# Minibinder design against a Verrucomicrobiota KH domain-containing protein

The target was a KH domain-containing protein from Verrucomicrobiota.

Target sequence: MKIPSMQVVTDQIRSFIQYIAVQFIQHPEKAQLKVAELGPQKLRFKLVLEKSDVALLIGRNGFSASAIRAVMKAAAERASVQATLQIHSHEEEEEMLARESQH

Starting binder: SSKETIGFAEEKRKLYGDGKPDIELLKKVHKDHIELIELALEGMSPEERKEFEKGLLPKLKEMLEEQKKEIEELEAAQ

Modelled complex:
Amino acid sequence: MKIPSMQVVTDQIRSFIQYIAVQFIQHPEKAQLKVAELGPQKLRFKLVLEKSDVALLIGRNGFSASAIRAVMKAAAERASVQATLQIHSHEEEEEMLARESQH
Amino acid sequence: SSKETIGFAEEKRKLYGDGKPDIELLKKVHKDHIELIELALEGMSPEERKEFEKGLLPKLKEMLEEQKKEIEELEAAQ
Repeated sequence: MKIPSMQVVTDQIRSFIQYIAVQFIQHPEKAQLKVAELGPQKLRFKLVLEKSDVALLIGRNGFSASAIRAVMKAAAERASVQATLQIHSHEEEEEMLARESQH
Repeated sequence: SSKETIGFAEEKRKLYGDGKPDIELLKKVHKDHIELIELALEGMSPEERKEFEKGLLPKLKEMLEEQKKEIEELEAAQ
């Protein structure tokens, strides 16, 4: 099996996360997936959703964020990439961004 | 570090264009999803596999069948 490039891994994970999320969330038009390269072989994915949709993805509705992270981990490890997934409400994301910009 | 933000509506436009689907891209996405699920299963512990098979995997299988059906319908319409 070929070892995928960083860009291929990023595109596969992004597509997977987006496709899964639309199966469960009620407001896909307000959903965002942010991708950041934090360093060599280190990616951070953020899924920013309406607060009720965060609960749908994380809660007991037959679905677990740990399962999404397991798939992401498997894909990233094939390319020796460290990848993390954060799932936030828009309010949480705005708070984090405001805190980061205070300096 | 570089950052990228993509809305879910933009991803749909990449896959379907302005109302005319890109069948070859849909096939690639379908294949990629299959490969990711297989990679995950190969890397899971027995306990992780049980939880995955009990929870998310049935939904993923439904997704894969819907993707396959959509592609077949689009190809038949060409």

All structures and binding effects here are computed predictions, not experimental findings.

## The helix 2 edge and the N-terminal strand

The first variant was Leu39→Gln + Met44→Trp. Binder Leu39, in helix 2, lay against target Arg78, while loop residue Met44 grazed target Ala70. Predicted binding was essentially unaffected, so the starting design remained the parent sequence. Gln39 hydrogen-bonded to Arg78 and Trp44 covered target Ala70, Val71 and Ala74, but the added contacts brought no evident benefit.

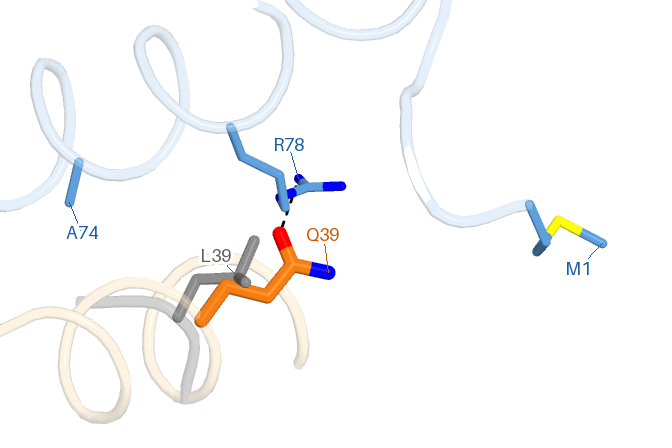
Leu39→Gln near target Met1, Ala74 and Arg78, with the old side chain gray, the new one orange and target residues blue. Here and below, any dashes link polar atoms that lie close in one sampled model; a bond that most other predictions lack is treated as absent in the text.

Phe8→Tyr altered a helix 1 ring nestled among target Gln18, Ala21, Val22, Ala31 and Leu47. Computationally, this binder bound comparably to the parent sequence, which was retained. Tyr8 touched only target Val22 and Pro28, suggesting that the mostly nonpolar pocket tolerated a hydroxyl by reseating the ring.

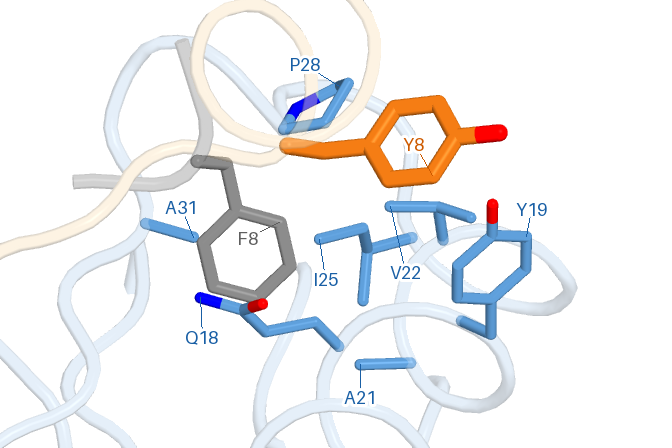
Phe8→Tyr among target Gln18, Ala21, Val22, Pro28 and Ala31.

Ile6→Tyr + Gly7→Glu changed the binder's strand. Ile6 touched target Arg14 and paired backbones with target Leu33, while Gly7 made little contact. The model showed a gain in affinity, and this variant became the parent sequence. Tyr6 additionally reached target Val35, Glu7 hydrogen-bonded to target Gln32, and Phe8 gained a backbone bond to target Ala31. Either change may have secured the strand pairing.

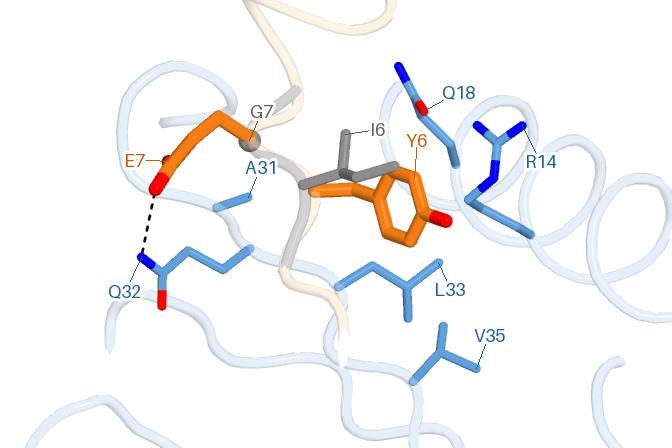
Ile6→Tyr + Gly7→Glu beside target Arg14, Gln32, Leu33 and Val35.

## Helices 1 and 2 and the adjoining strand

In Leu15→Asp + Glu35→Asp, the helix 1 leucine had rested on target Tyr19, and the helix 2 glutamate had skimmed target Gln12 and Arg78. The variant was predicted to bind worse and was dropped. No reliable bound arrangement emerged. Placing a charge against an aromatic ring may have been costly, as may aspartate's poor fit to helices.

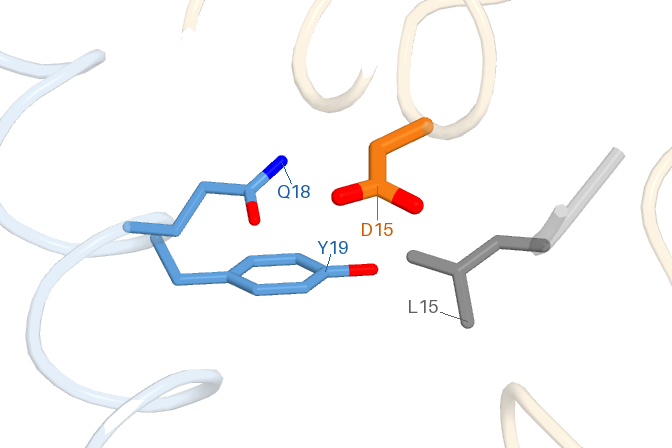
Leu15→Asp laid onto the parent's pose, near target Gln18 and Tyr19.

Glu7→Ser + Leu36→Ala shortened the side chain bonded to target Gln32 and a helix 2 leucine contacting target Gln12, Phe16, Val71 and Ala75. In the model, this form performed worse than the parent sequence. It could not be placed confidently. Alanine plausibly left a hydrophobic gap, though the changes were not separated here.

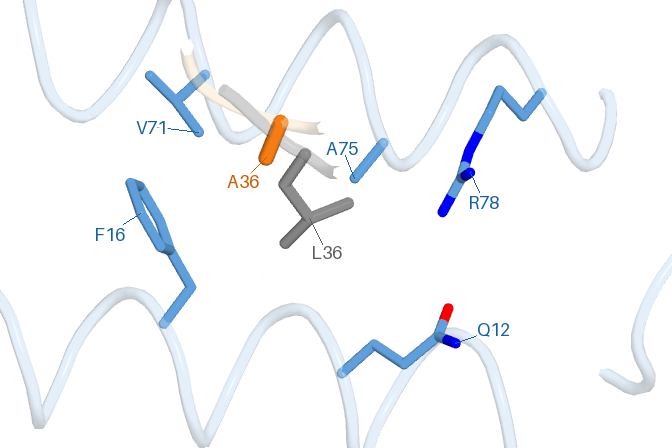
Leu36→Ala facing target Gln12, Phe16, Val71 and Ala75.

Glu11→Asp shortened a helix 1 residue that formed a salt bridge with target Arg14 and leaned on target Gln18. The computed binding outlook was negative. Asp11 held no stable contact, probably because its carboxylate, one methylene closer to the backbone, fell short of the arginine.

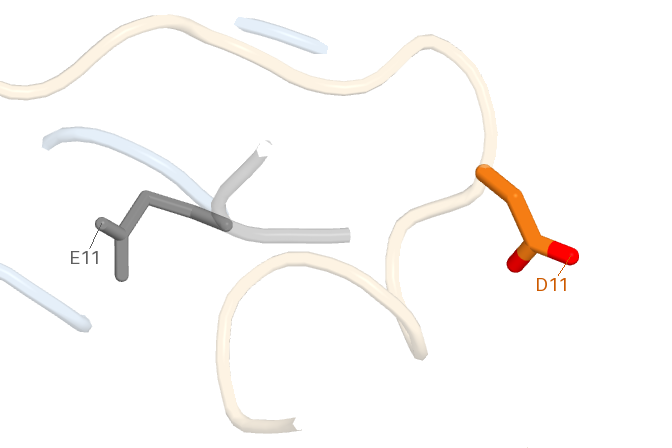
Glu11→Asp with the old binder laid onto the new pose and no target residue near enough to draw.

Phe8→His replaced the ring in the target pocket, whose lining now included Ile25 and Pro28. Predicted binding suffered. His8 found no lasting partner, and the binder shifted position. The smaller, more polar imidazole was presumably a poor match for this hydrophobic site.

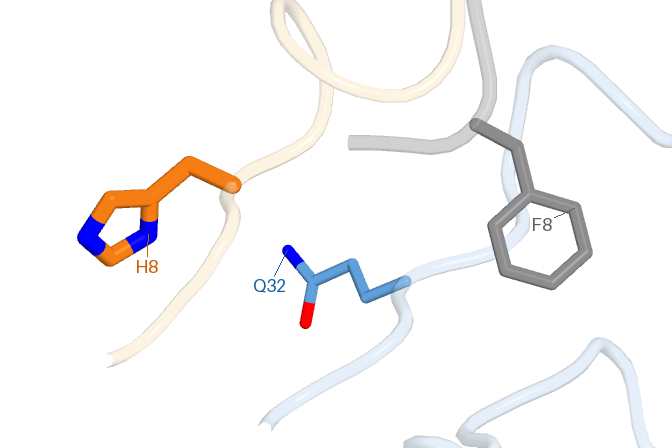
Phe8→His near target Gln32, with the old binder laid onto the new pose.

Thr5→Asn changed a strand residue lying across target Gln32 and Lys34. Computationally, the binder bound less favorably than the parent sequence. Asn5 kept only Lys34, and binder Glu7 also lost Gln32. Threonine's β-branched side chain favors extended backbones and may have kept the strand aligned.

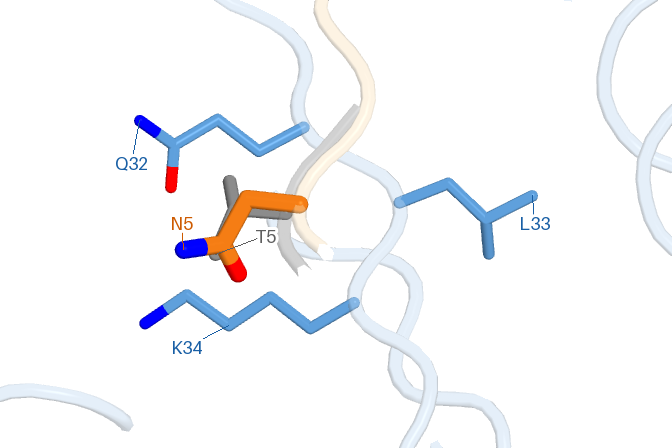
Thr5→Asn opposite target Gln32, Leu33 and Lys34.

Glu11→Lys reversed the charge paired with target Arg14. After this change, the binder showed a predicted loss in affinity. Lys11 still touched target Gln18 but set a positive charge beside the arginine. Together with the aspartate result, this suggested that both charge and reach mattered.

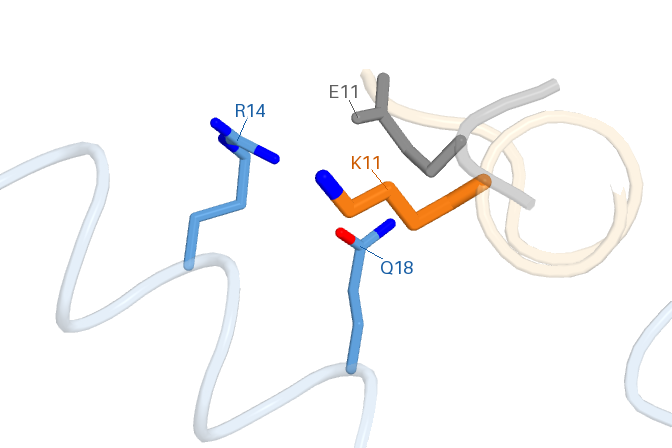
Glu11→Lys beside target Arg14 and Gln18.

## The surface around target Tyr19

Leu15→Gln + Leu26→Glu replaced two binder leucines, the first resting on target Tyr19 and the second, in helix 2, scarcely reaching it. The variant was predicted to bind worse. Neither new residue engaged the target steadily, and binder Val29 also lost Tyr19. Polar side chains may have loosened a hydrophobic cluster around that ring.

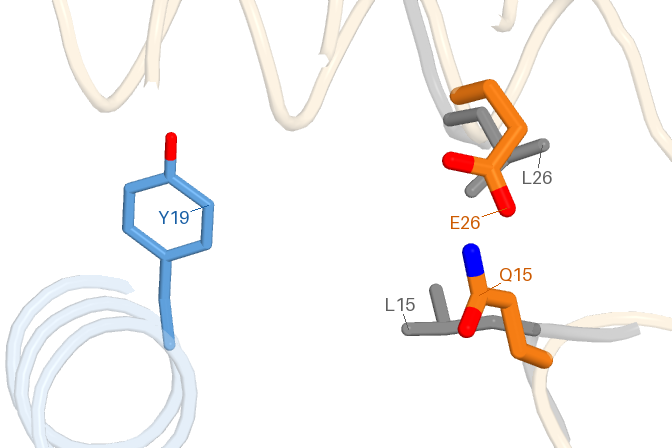
Leu15→Gln + Leu26→Glu around target Tyr19.

In His33→Tyr + Phe52→Tyr, the helix 2 histidine had hydrogen-bonded to target Ser15 and touched Phe16 and Tyr19, while the helix 3 phenylalanine had covered target Ala67 and Val71. The modelled form performed worse than the parent sequence. Tyr33 added a bond to the Ser15 backbone, Tyr52 traded Val71 for target Ala70, and binder Asp32 and Leu36 lost target Gln12. Disturbed packing may have outweighed the new bond.

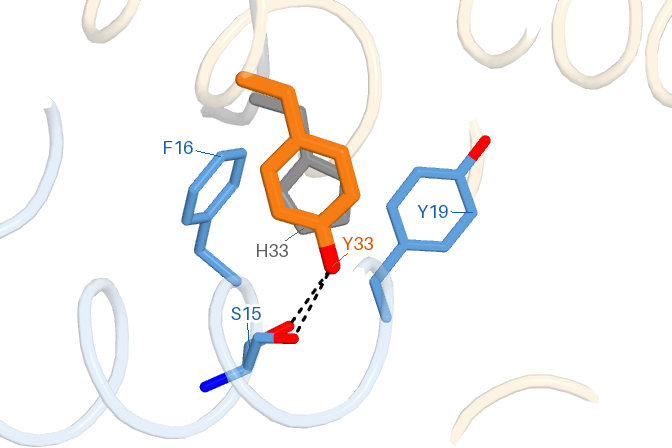
His33→Tyr against target Ser15, Phe16 and Tyr19.

## The strand pairing and target Arg14

Thr5→Asn + Glu7→Met changed two strand residues that contacted target Gln32. The predicted binding outlook was negative. Asn5 again touched only target Lys34, while Met7 met Gln32 without a hydrogen bond. Having been unfavorable alone, Asn5 could account for the result.

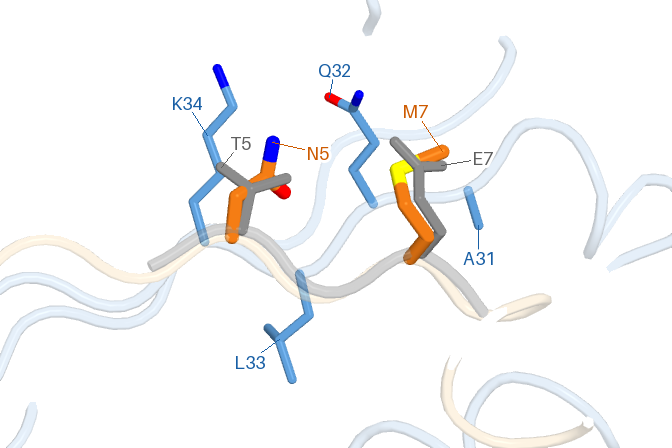
Thr5→Asn + Glu7→Met along target Ala31, Gln32, Leu33 and Lys34.

Ser1→Asn + Glu7→Ser replaced the terminal residue bonded to target Glu37's backbone and the glutamate bonded to target Gln32. Predicted binding improved greatly, and the variant became the parent sequence. Asn1 made only glancing contact, while Ser7 gave up Gln32 and formed a backbone hydrogen bond with target Gln18. The small serine may have let the strand settle differently, though neither change was isolated. The result also pointed to Leu36→Ala as the likelier liability in the earlier Ser7 variant.

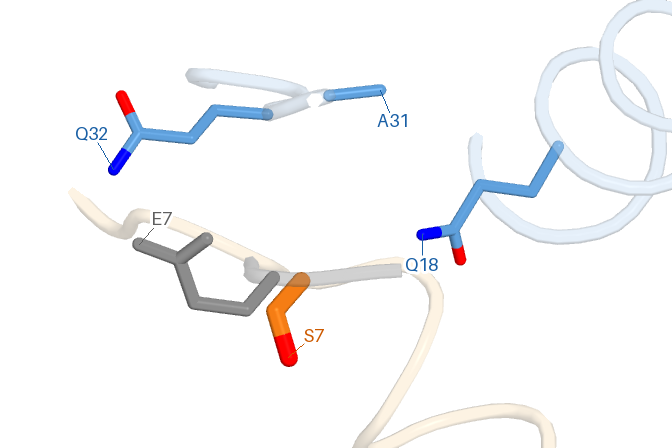
Glu7→Ser near target Gln18, Ala31 and Gln32.

Lys14→Leu removed a positive charge in binder helix 1 that sat close to target Arg14. Computationally, this binder bound far less favorably than the parent sequence. Leu14 hardly reached the arginine. The contacts did not explain the loss, since removing a like charge would ordinarily help.

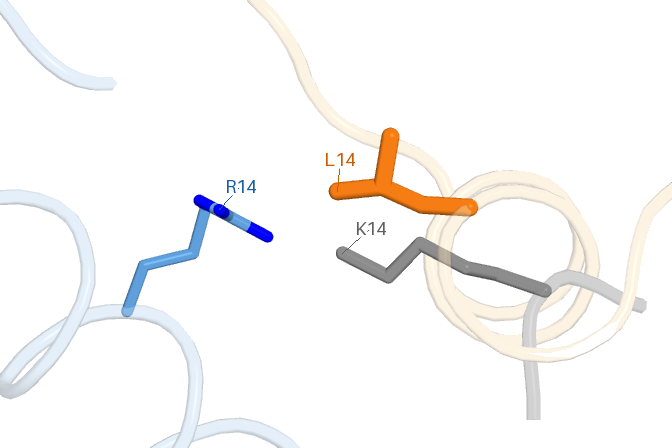
Binder Lys14→Leu beside target Arg14.

## Nonpolar contacts from the strand to helix 3

In Leu36→His + Met44→Trp, the leucine had sat against target Gln12, Phe16 and Ala75, and the methionine had brushed target Ala70. The model showed a large loss in affinity, with no dependable bound structure. Because Trp44 had been tolerated in an earlier pair, polar histidine in a hydrophobic site was the likelier cause.

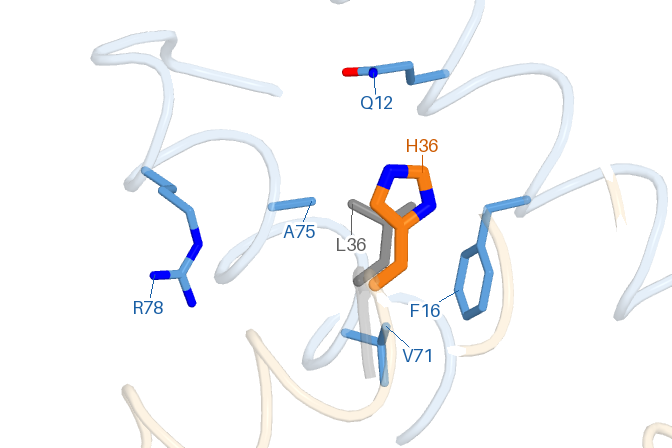
Leu36→His facing target Gln12, Phe16, Val71 and Ala75.

Asn1→Ser + Tyr6→Ile restored two starting residues. Asn1 had skimmed target Glu37 and Leu38, and Tyr6 had spanned target Arg14 and Val35. The variant was predicted to bind far worse. Ile6 kept the backbone pairing but missed Val35, and Ser7 lost its bond to target Gln18. Position 1 stayed peripheral, so losing the broad tyrosine ring probably mattered more.

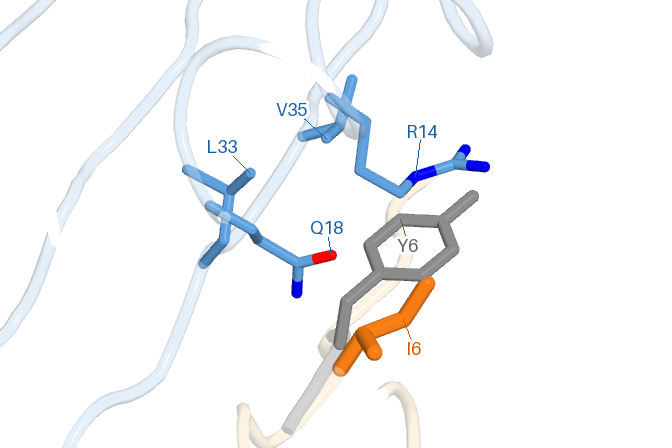
Tyr6→Ile near target Arg14, Gln18, Leu33 and Val35.

Phe8→Gln + Gln67→Ile replaced the pocket-filling ring and a helix 3 residue lying on target Tyr19. In the model, this form performed far worse than the parent sequence. Its placement was uncertain. Losing hydrophobic burial at position 8 would fit the histidine result, although Ile67 may have contributed.

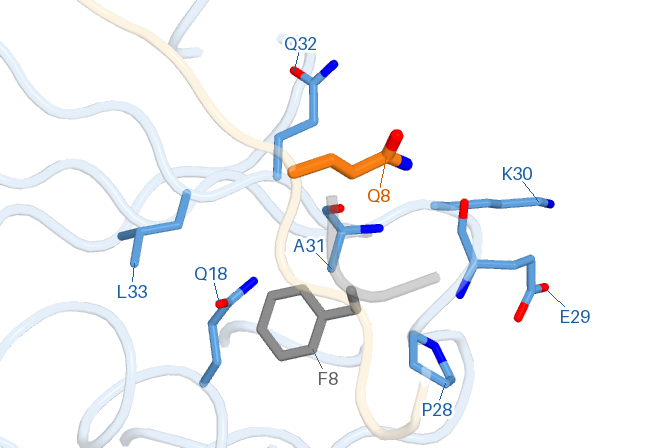
Phe8→Gln laid onto the parent's pose, near target Gln18, Pro28 and Ala31.

Met63→Leu changed a helix 3 residue that touched target Tyr19, Ile20 and Gln23. The computed binding outlook was strongly positive, and the variant became the parent sequence. Leu63 kept the backbone hydrogen bond to Tyr19 but now rested on target Phe63. Elsewhere, binder Phe8 regained its bond to target Ala31, and binder Glu42 met target Arg78. The branched, less flexible leucine may have seated the helix better.

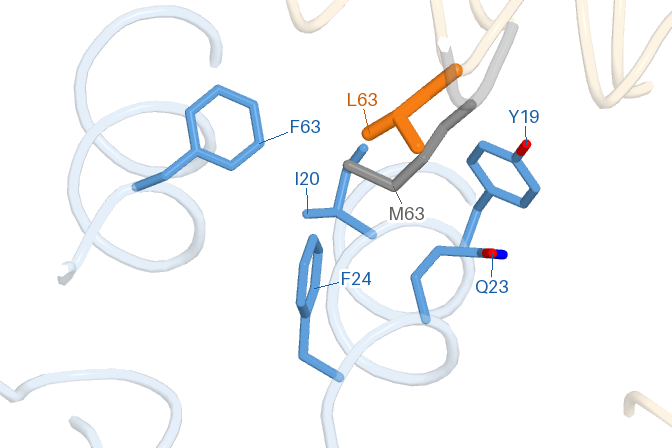
Binder Met63→Leu among target Tyr19, Ile20, Gln23, Phe24 and Phe63.

Asp32→Tyr + Gln67→Met altered helix 2 and helix 3 residues touching target Gln12 and Tyr19, respectively. Predicted binding suffered badly. Tyr32 still met Gln12, but Met67 had no persistent contact, and Phe8 lost its bond to target Ala31. Polar glutamine may have suited the edge of Tyr19 better, though the bulky Tyr32 could equally have been responsible.

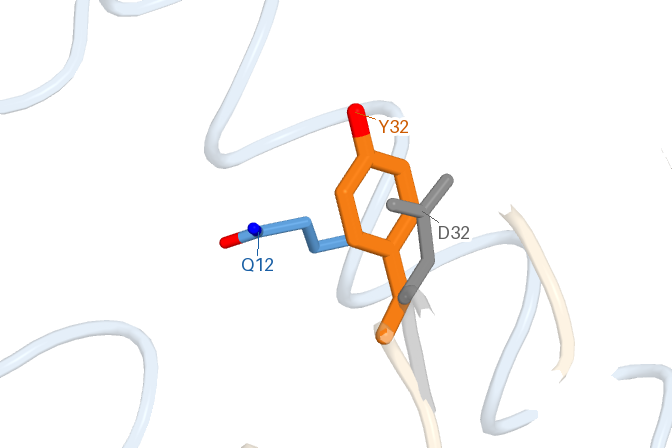
Asp32→Tyr beside target Gln12.

## The whole interface

The best design carried Ser1→Asn + Ile6→Tyr + Gly7→Ser + Met63→Leu and was predicted to bind far better than the start.

Final binder: NSKETYSFAEEKRKLYGDGKPDIELLKKVHKDHIELIELALEGMSPEERKEFEKGLLPKLKELLEEQKKEIEELEAAQ

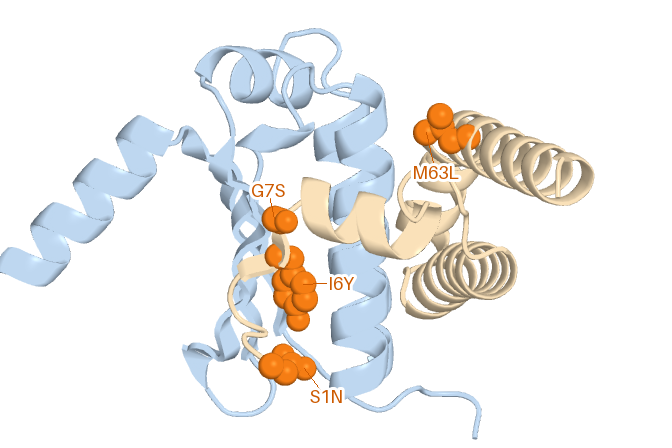
The final complex, with the target pale blue, the binder pale orange and side chains that differ from the start as orange spheres.

The predictions favored a binder strand paired with target Leu33 and Val35, carrying β-branched Thr5 and, on evidence from paired changes, aromatic Tyr6 and small Ser7. In helix 1, they favored phenylalanine at position 8 for the pocket around target Val22, with tyrosine tolerated. Position 11 needed glutamate's charge and length to reach target Arg14, and binder Lys14 was worth keeping despite its like charge. Along the other helices, the model preferred leucine at position 36 against target Phe16 and Ala75, and at position 63 against target Phe63.

The predictions argued against histidine or glutamine at binder position 8, a shorter or positive residue at 11, polar residues at 15, and small or polar residues at 36. Apart from His8 and position 11, those cautions came from paired changes, as did the case against adding tyrosines at 32, 33 and 52 or replacing Gln67 with a nonpolar side chain.